Engineer: How does a nanobody grip a site that mixes greasy helical surface with acidic and basic side chains?

The target is a Panacea domain-containing protein from Rhodopseudomonas: MTTFSTAPYDAREIANYLLDYADRKRLDLTQISLLKLIYFCHGWYLVYKERPLIKNEFEAWENGPVVRVVRDAFKHHGKFKIDTRASKFDLLTGEVLAVRPNLLPDDGKFVEEIFDLYQGFGPWDLRDLTHDEGSPWAKLWNSEEVIARFGMRIRDEEIRAHFSLKGIRNSV

The starting nanobody, numbered sequentially rather than by an antibody scheme, is: QVQLQESGGGLVQAGGSLRLSCAASGSTISNYLVGWYRQAPGKQREFVAISSSRSTLYAGSVKGRFTISRDNAKNTVYLQMNSLEPEDTAVYYCNVEGGGLNYWGQGTQVTVSA

Predicted structure:
Amino acid sequence: MTTFSTAPYDAREIANYLLDYADRKRLDLTQISLLKLIYFCHGWYLVYKERPLIKNEFEAWENGPVVRVVRDAFKHHGKFKIDTRASKFDLLTGEVLAVRPNLLPDDGKFVEEIFDLYQGFGPWDLRDLTHDEGSPWAKLWNSEEVIARFGMRIRDEEIRAHFSLKGIRNSV
Amino acid sequence: QVQLQESGGGLVQAGGSLRLSCAASGSTISNYLVGWYRQAPGKQREFVAISSSRSTLYAGSVKGRFTISRDNAKNTVYLQMNSLEPEDTAVYYCNVEGGGLNYWGQGTQVTVSA
């Protein structure tokens, strides 16, 4: 079967797409960069397409928004470049298979445009962009009323609002 | 600290053009995300255009009519606005973001008359 996948995608498909694109551009990605690029792709997709790019939820972690299935797929790389691809278990064959990206062409082009927008930033610069005052992450992480902040869900509505409005509270 | 000064706003008839400028001082903007946002009366601020050194995004409503650019030697961001429509009437804000910081200008009014 050769039909394209459609949004919302499994985040691991987007992750593998970004890694393939980075390889074509001869750029290395770390876990931090990959996770943040997925977040930026999702955030701008919400603004442009008014629907989610990925089906998975973002959670607030110390270093910004995280999609758990992607973090789990690549955590063994530690701080080093990623040289593997996310995979899944095929219940029918009993095999572990690579997730092969098959995005709609327009969505692939969109993901590449977002990659290009951010490619000049290192992993810690990308993290810092997610930490802006008034961002969805910052609202959860810095709330005095939140008892347990690690892993709290970041809602798509908050993400879309932030990317549309850019946190006003950081203005001089 | 980066300080931003917008200019170039004004009154223009539909179909006309304006070029907005945003002069940055205090630090160079070459490695930052730069952008333009606008806020019409009674509406939320909305994304217009954003640029890095390598790529540019535009809101669908302005794509093909507006062009963001930058002149790193003058430390200045531009928004060329062509084929203006009354719906483009708004205060336009320059934004510069990077290094965990987010800077906004004071805004410049653009009014497009029928």

Analyst: It has to cover the nonpolar surface while accommodating the charges. Every structure and outcome here is predicted, with no binding measurements involved.

Engineer: In the binder's CDR2, S52 hydrogen-bonds to the backbone of target L117, and S55 touches target D116 and L117. What about S to R at position 52 and S to L at position 55?

Analyst: The pair is predicted to impair binding greatly. R52 adds a bond to target Q119, but binder R54 loses that residue and L57 loses target W44. The extra bulk may displace the loop.

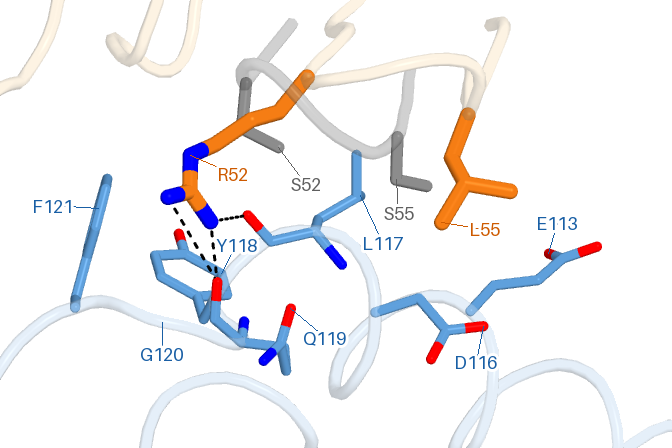
Positions 52 and 55 change near target D116, L117 and Q119, with old side chains gray, new ones orange and the target blue. Only one of the repeated predictions is pictured each time, with dashes for its possible hydrogen bonds; some don't hold up in repeat predictions, and the text doesn't count them.

Engineer: Binder L33, in CDR1, contacts target L117, Y118, F121 and L129, while Y58's backbone bonds to target Y48. Take L to V at position 33 and Y to R at position 58.

Analyst: This variant is less likely to bind, by the model. V33 reaches only F121, and the Y48 bond disappears. Valine may be too short for this hydrophobic patch.

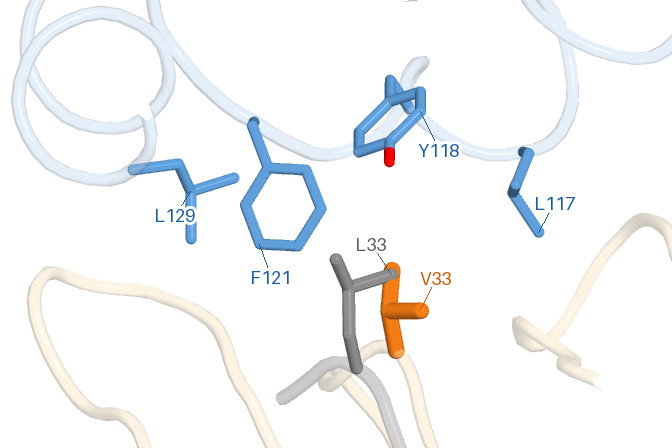
L to V at position 33, with target L117, Y118, F121 and L129.

Engineer: Consider N to D at position 31, S to N at 55, E to G at 97 and G to S at 98. N31 and G98 graze the target. E97, in CDR3, touches target L129 and forms a salt bridge with K166.

Analyst: These are predicted to be very harmful. No reliable complex emerges, so the cause can't be assigned.

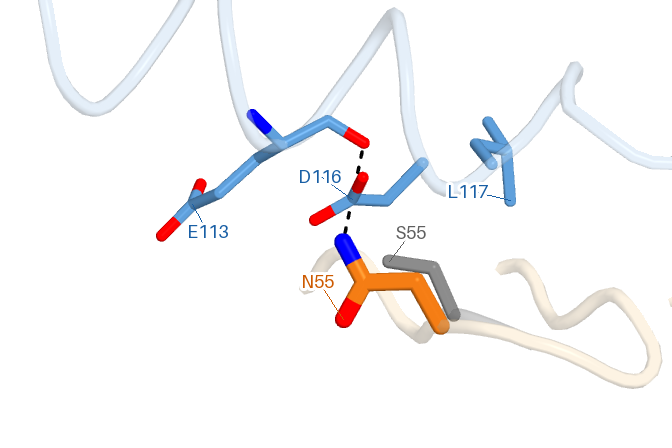
S to N at position 55, near target E113, D116 and L117.

Engineer: And S to G at position 55 alone, where serine meets target D116 and L117?

Analyst: That is predicted to improve binding, and it becomes the working design. Glycine only brushes those residues, so the gain may come from backbone freedom or less crowding.

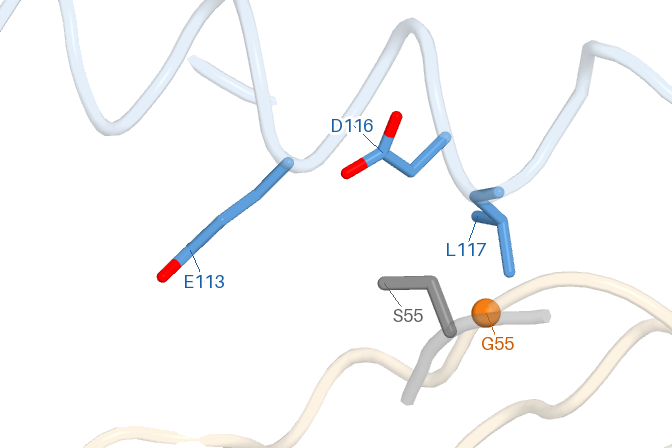
S to G at position 55, beside target D116 and L117.

Engineer: Binder Y32 skims target F121, and G98 skims target L129. What of Y to F at position 32 with G to R at 98?

Analyst: They are predicted to be harmless but no help, and neither is kept. R98 forms a salt bridge with target D125, perhaps offset by binder L33 losing F121.

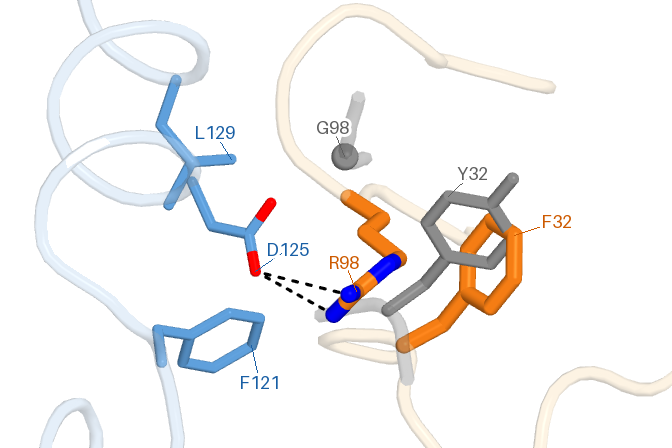
Positions 32 and 98 change near target F121, D125 and L129.

Engineer: Take G to K at position 55, T to R at 56, L to I at 57 and G to S at 100. L57 lies against target W44, Y48, I114 and L117; the others make only glancing contact.

Analyst: By the model, binding becomes far less likely. K55 and S100 gain contacts, but I57 loses W44 and I114. Branching near the backbone may fit poorly there, though any of the mutations could contribute.

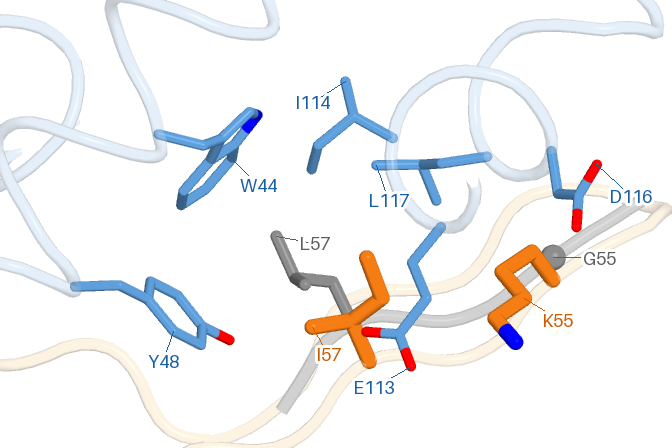
G to K at position 55 and L to I at 57, near target W44, Y48 and L117.

Engineer: Binder S51 grazes target L117, and N102's backbone bonds to target N170. How about S to E at position 51 and N to F at 102?

Analyst: The combination is predicted to be harmful. F102 rests against target R169 without that bond, while E51 puts an unpartnered charge near a leucine. Either could matter.

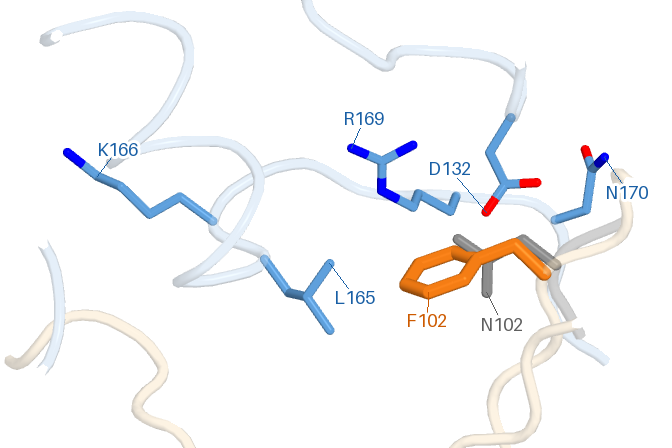
N to F at position 102, near target R169 and N170.

Engineer: Suppose L to F at position 33, G to Q at 98, L to I at 101 and N to L at 102. L33 covers the hydrophobic patch, N102 bonds to target N170, and the others scarcely touch.

Analyst: Predicted binding is badly impaired. F33 keeps leucine's partners and L102 meets target K166, but binder Y37, Q44 and L57 lose target K166, L165 and Y48, respectively. The nanobody may have shifted.

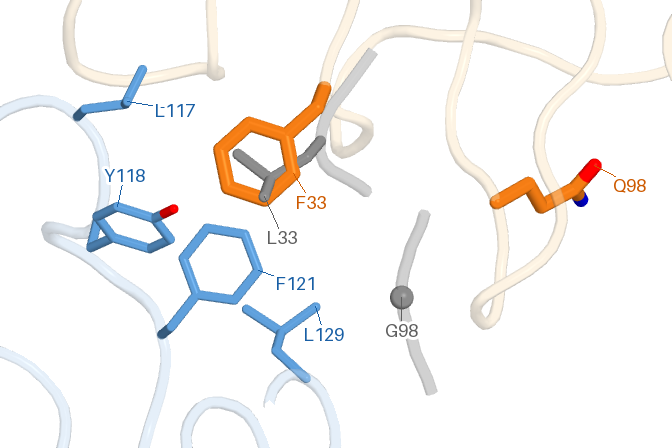
L to F at position 33 and G to Q at 98, near target Y118, F121 and L129.

Engineer: What about L to F at position 57 and G to R at 100? The leucine contacts target W44, Y48, I114 and L117, and the glycine just reaches target D128 and D132.

Analyst: Together they are predicted to be helpful, and both join the working design. F57 trades L117 for target F110. R100 forms a salt bridge with D128 and touches target H131, despite nearby R127, and binder N102 now bonds to D132. Aromatic contact and charge pairing could each contribute.

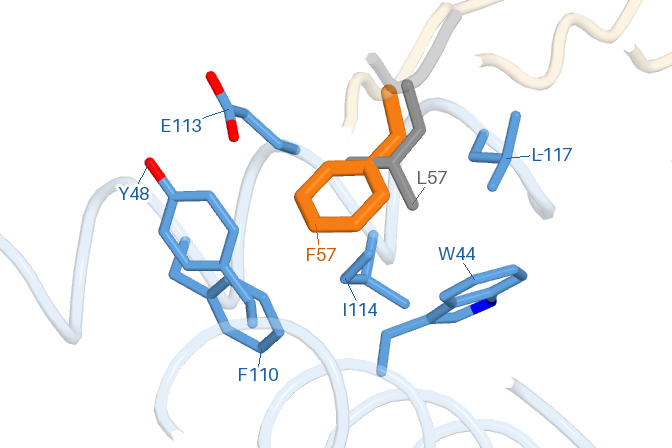
L to F at position 57, among target W44, Y48, F110 and I114.

Engineer: Binder T28 has no lasting target contact. What does T to S at position 28 do?

Analyst: It is predicted to leave binding about the same, and isn't kept. Serine stays clear of the target too.

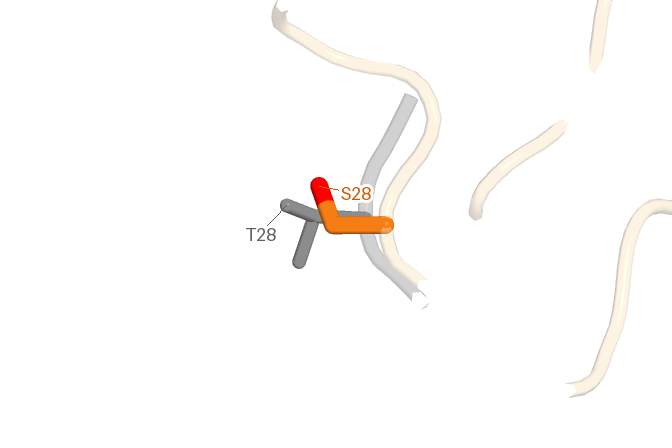
T to S at position 28, with no target residue close enough to draw.

Engineer: Now S to N at position 53, R to H at 54, F to H at 57 and G to A at 98. R54 touches target Q119, F57 sits by target W44 and Y48, and the others contribute little contact.

Analyst: This variant is more likely to bind, by the model, and becomes the working design. H54 retains Q119, while N53 and A98 make no lasting contact. H57 keeps the phenylalanine's partners and adds a hydrogen bond to target E113. A polar ring plausibly suits that mixed surface, but its effect isn't isolated.

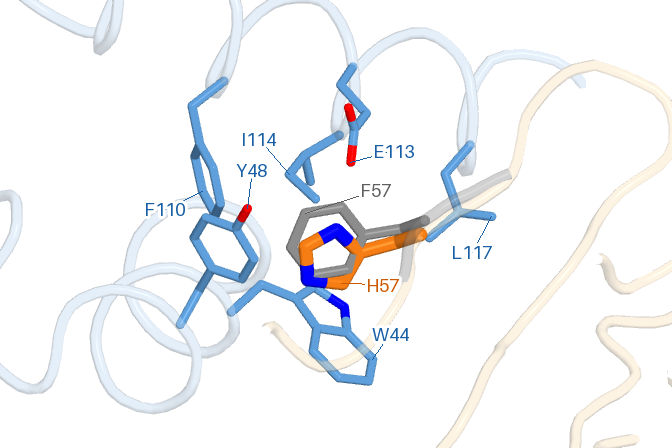
F to H at position 57, with target W44, Y48 and E113.

Engineer: Binder T56 brushes target E113 and L117. E97 pairs with target K166 but lies near acidic D132. What follows from T to P at position 56 and E to R at 97?

Analyst: They are predicted to impair binding severely, leaving no trustworthy placement. Arginine could repel K166, and proline could distort CDR2.

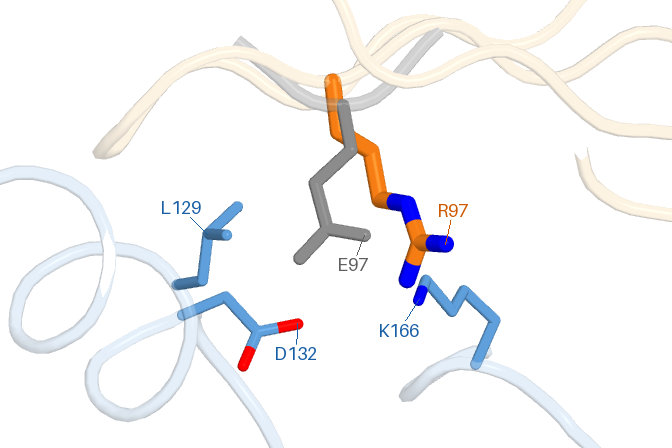
E to R at position 97, overlaid on the earlier pose near target D132 and K166.

Engineer: Take Y to F at position 32, L to D at 33, S to H at 52 and R to K at 100. In order, the old residues graze target F121, cover the hydrophobic patch, bond to target L117 and pair with target D128.

Analyst: The set is predicted to be very harmful, and the binding geometry becomes uncertain. Aspartate against nonpolar residues is one likely cause.

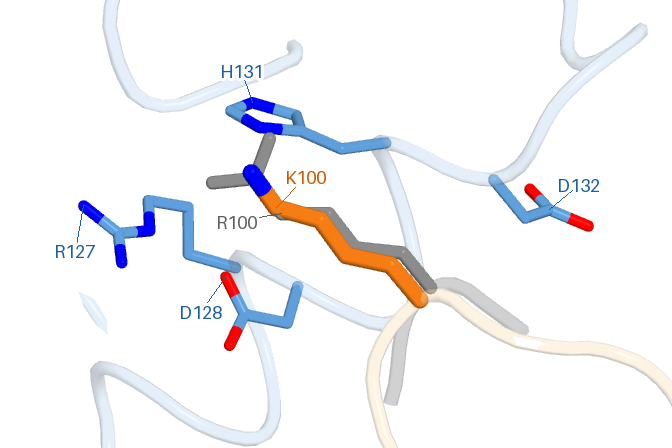
R to K at position 100, overlaid on the earlier pose near target R127 and D128.

Engineer: What about just E to Q at position 97, which touches target L129 and pairs with K166?

Analyst: By the model, that is far less likely to bind, with no dependable complex. Glutamine keeps roughly the shape but drops the charge, suggesting the salt bridge outweighs any repulsion from target D132.

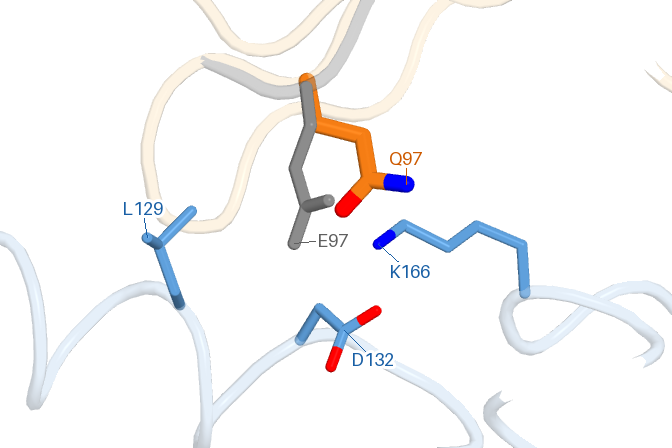
E to Q at position 97, overlaid on the earlier pose near target L129, D132 and K166.

Engineer: And S to M at position 51, where serine skims target L117?

Analyst: The mutation is predicted to be harmless, without benefit, so serine stays. Methionine makes similarly faint contact.

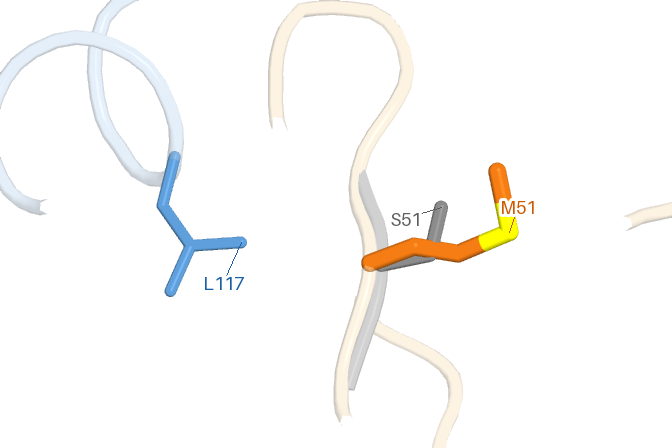
S to M at position 51, near target L117.

Engineer: Binder E97 and R100 pair with target K166 and D128. What about E to I at position 97 and R to N at 100?

Analyst: Predicted binding is greatly impaired, and no arrangement is convincing. Removing both charges probably costs both salt bridges.

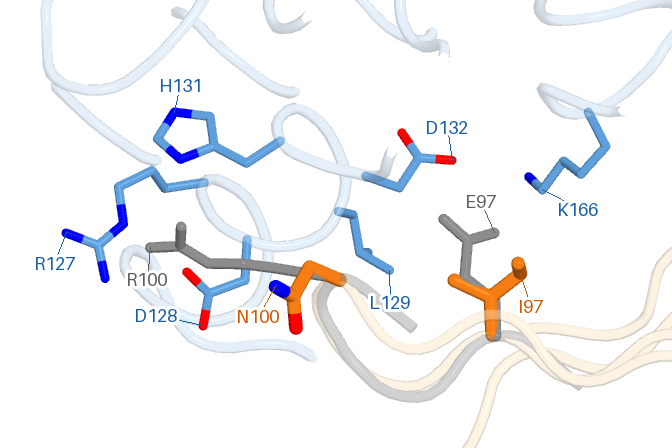
E to I at position 97 and R to N at 100, overlaid on the earlier pose near target D128 and K166.

Engineer: Which design is best overall?

Analyst: The working design, carrying N53, H54, G55, H57, A98 and R100, has a confidently modelled interface and is predicted to bind far better than the start: QVQLQESGGGLVQAGGSLRLSCAASGSTISNYLVGWYRQAPGKQREFVAISSNHGTHYAGSVKGRFTISRDNAKNTVYLQMNSLEPEDTAVYYCNVEAGRLNYWGQGTQVTVSA

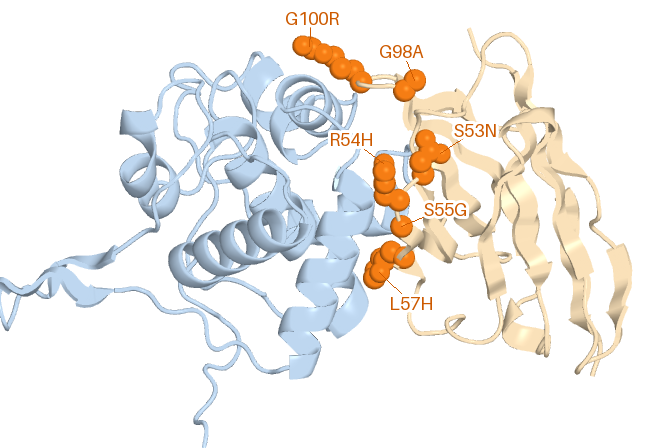
The final complex, with the target pale blue, the binder pale orange and changed side chains as orange spheres.

Engineer: So what does this target want?

Analyst: The predictions favor an acid at binder position 97, facing target K166, and leucine at 33 over target L117, Y118, F121 and L129. They favor glycine at 55 and a serine at 52 that bonds to L117's backbone. A ring at 57, ideally one able to bond to target E113, and arginine at 100 facing target D128 also look good, though both arrive with other mutations. Binder framework residues Y37, F47 and W104 add contact with target W44 and K166.

Above all, avoid neutralizing position 97. On less direct evidence, avoid a short or charged residue at 33, bulk at 52 and 55, and hydrophobic replacements for N102.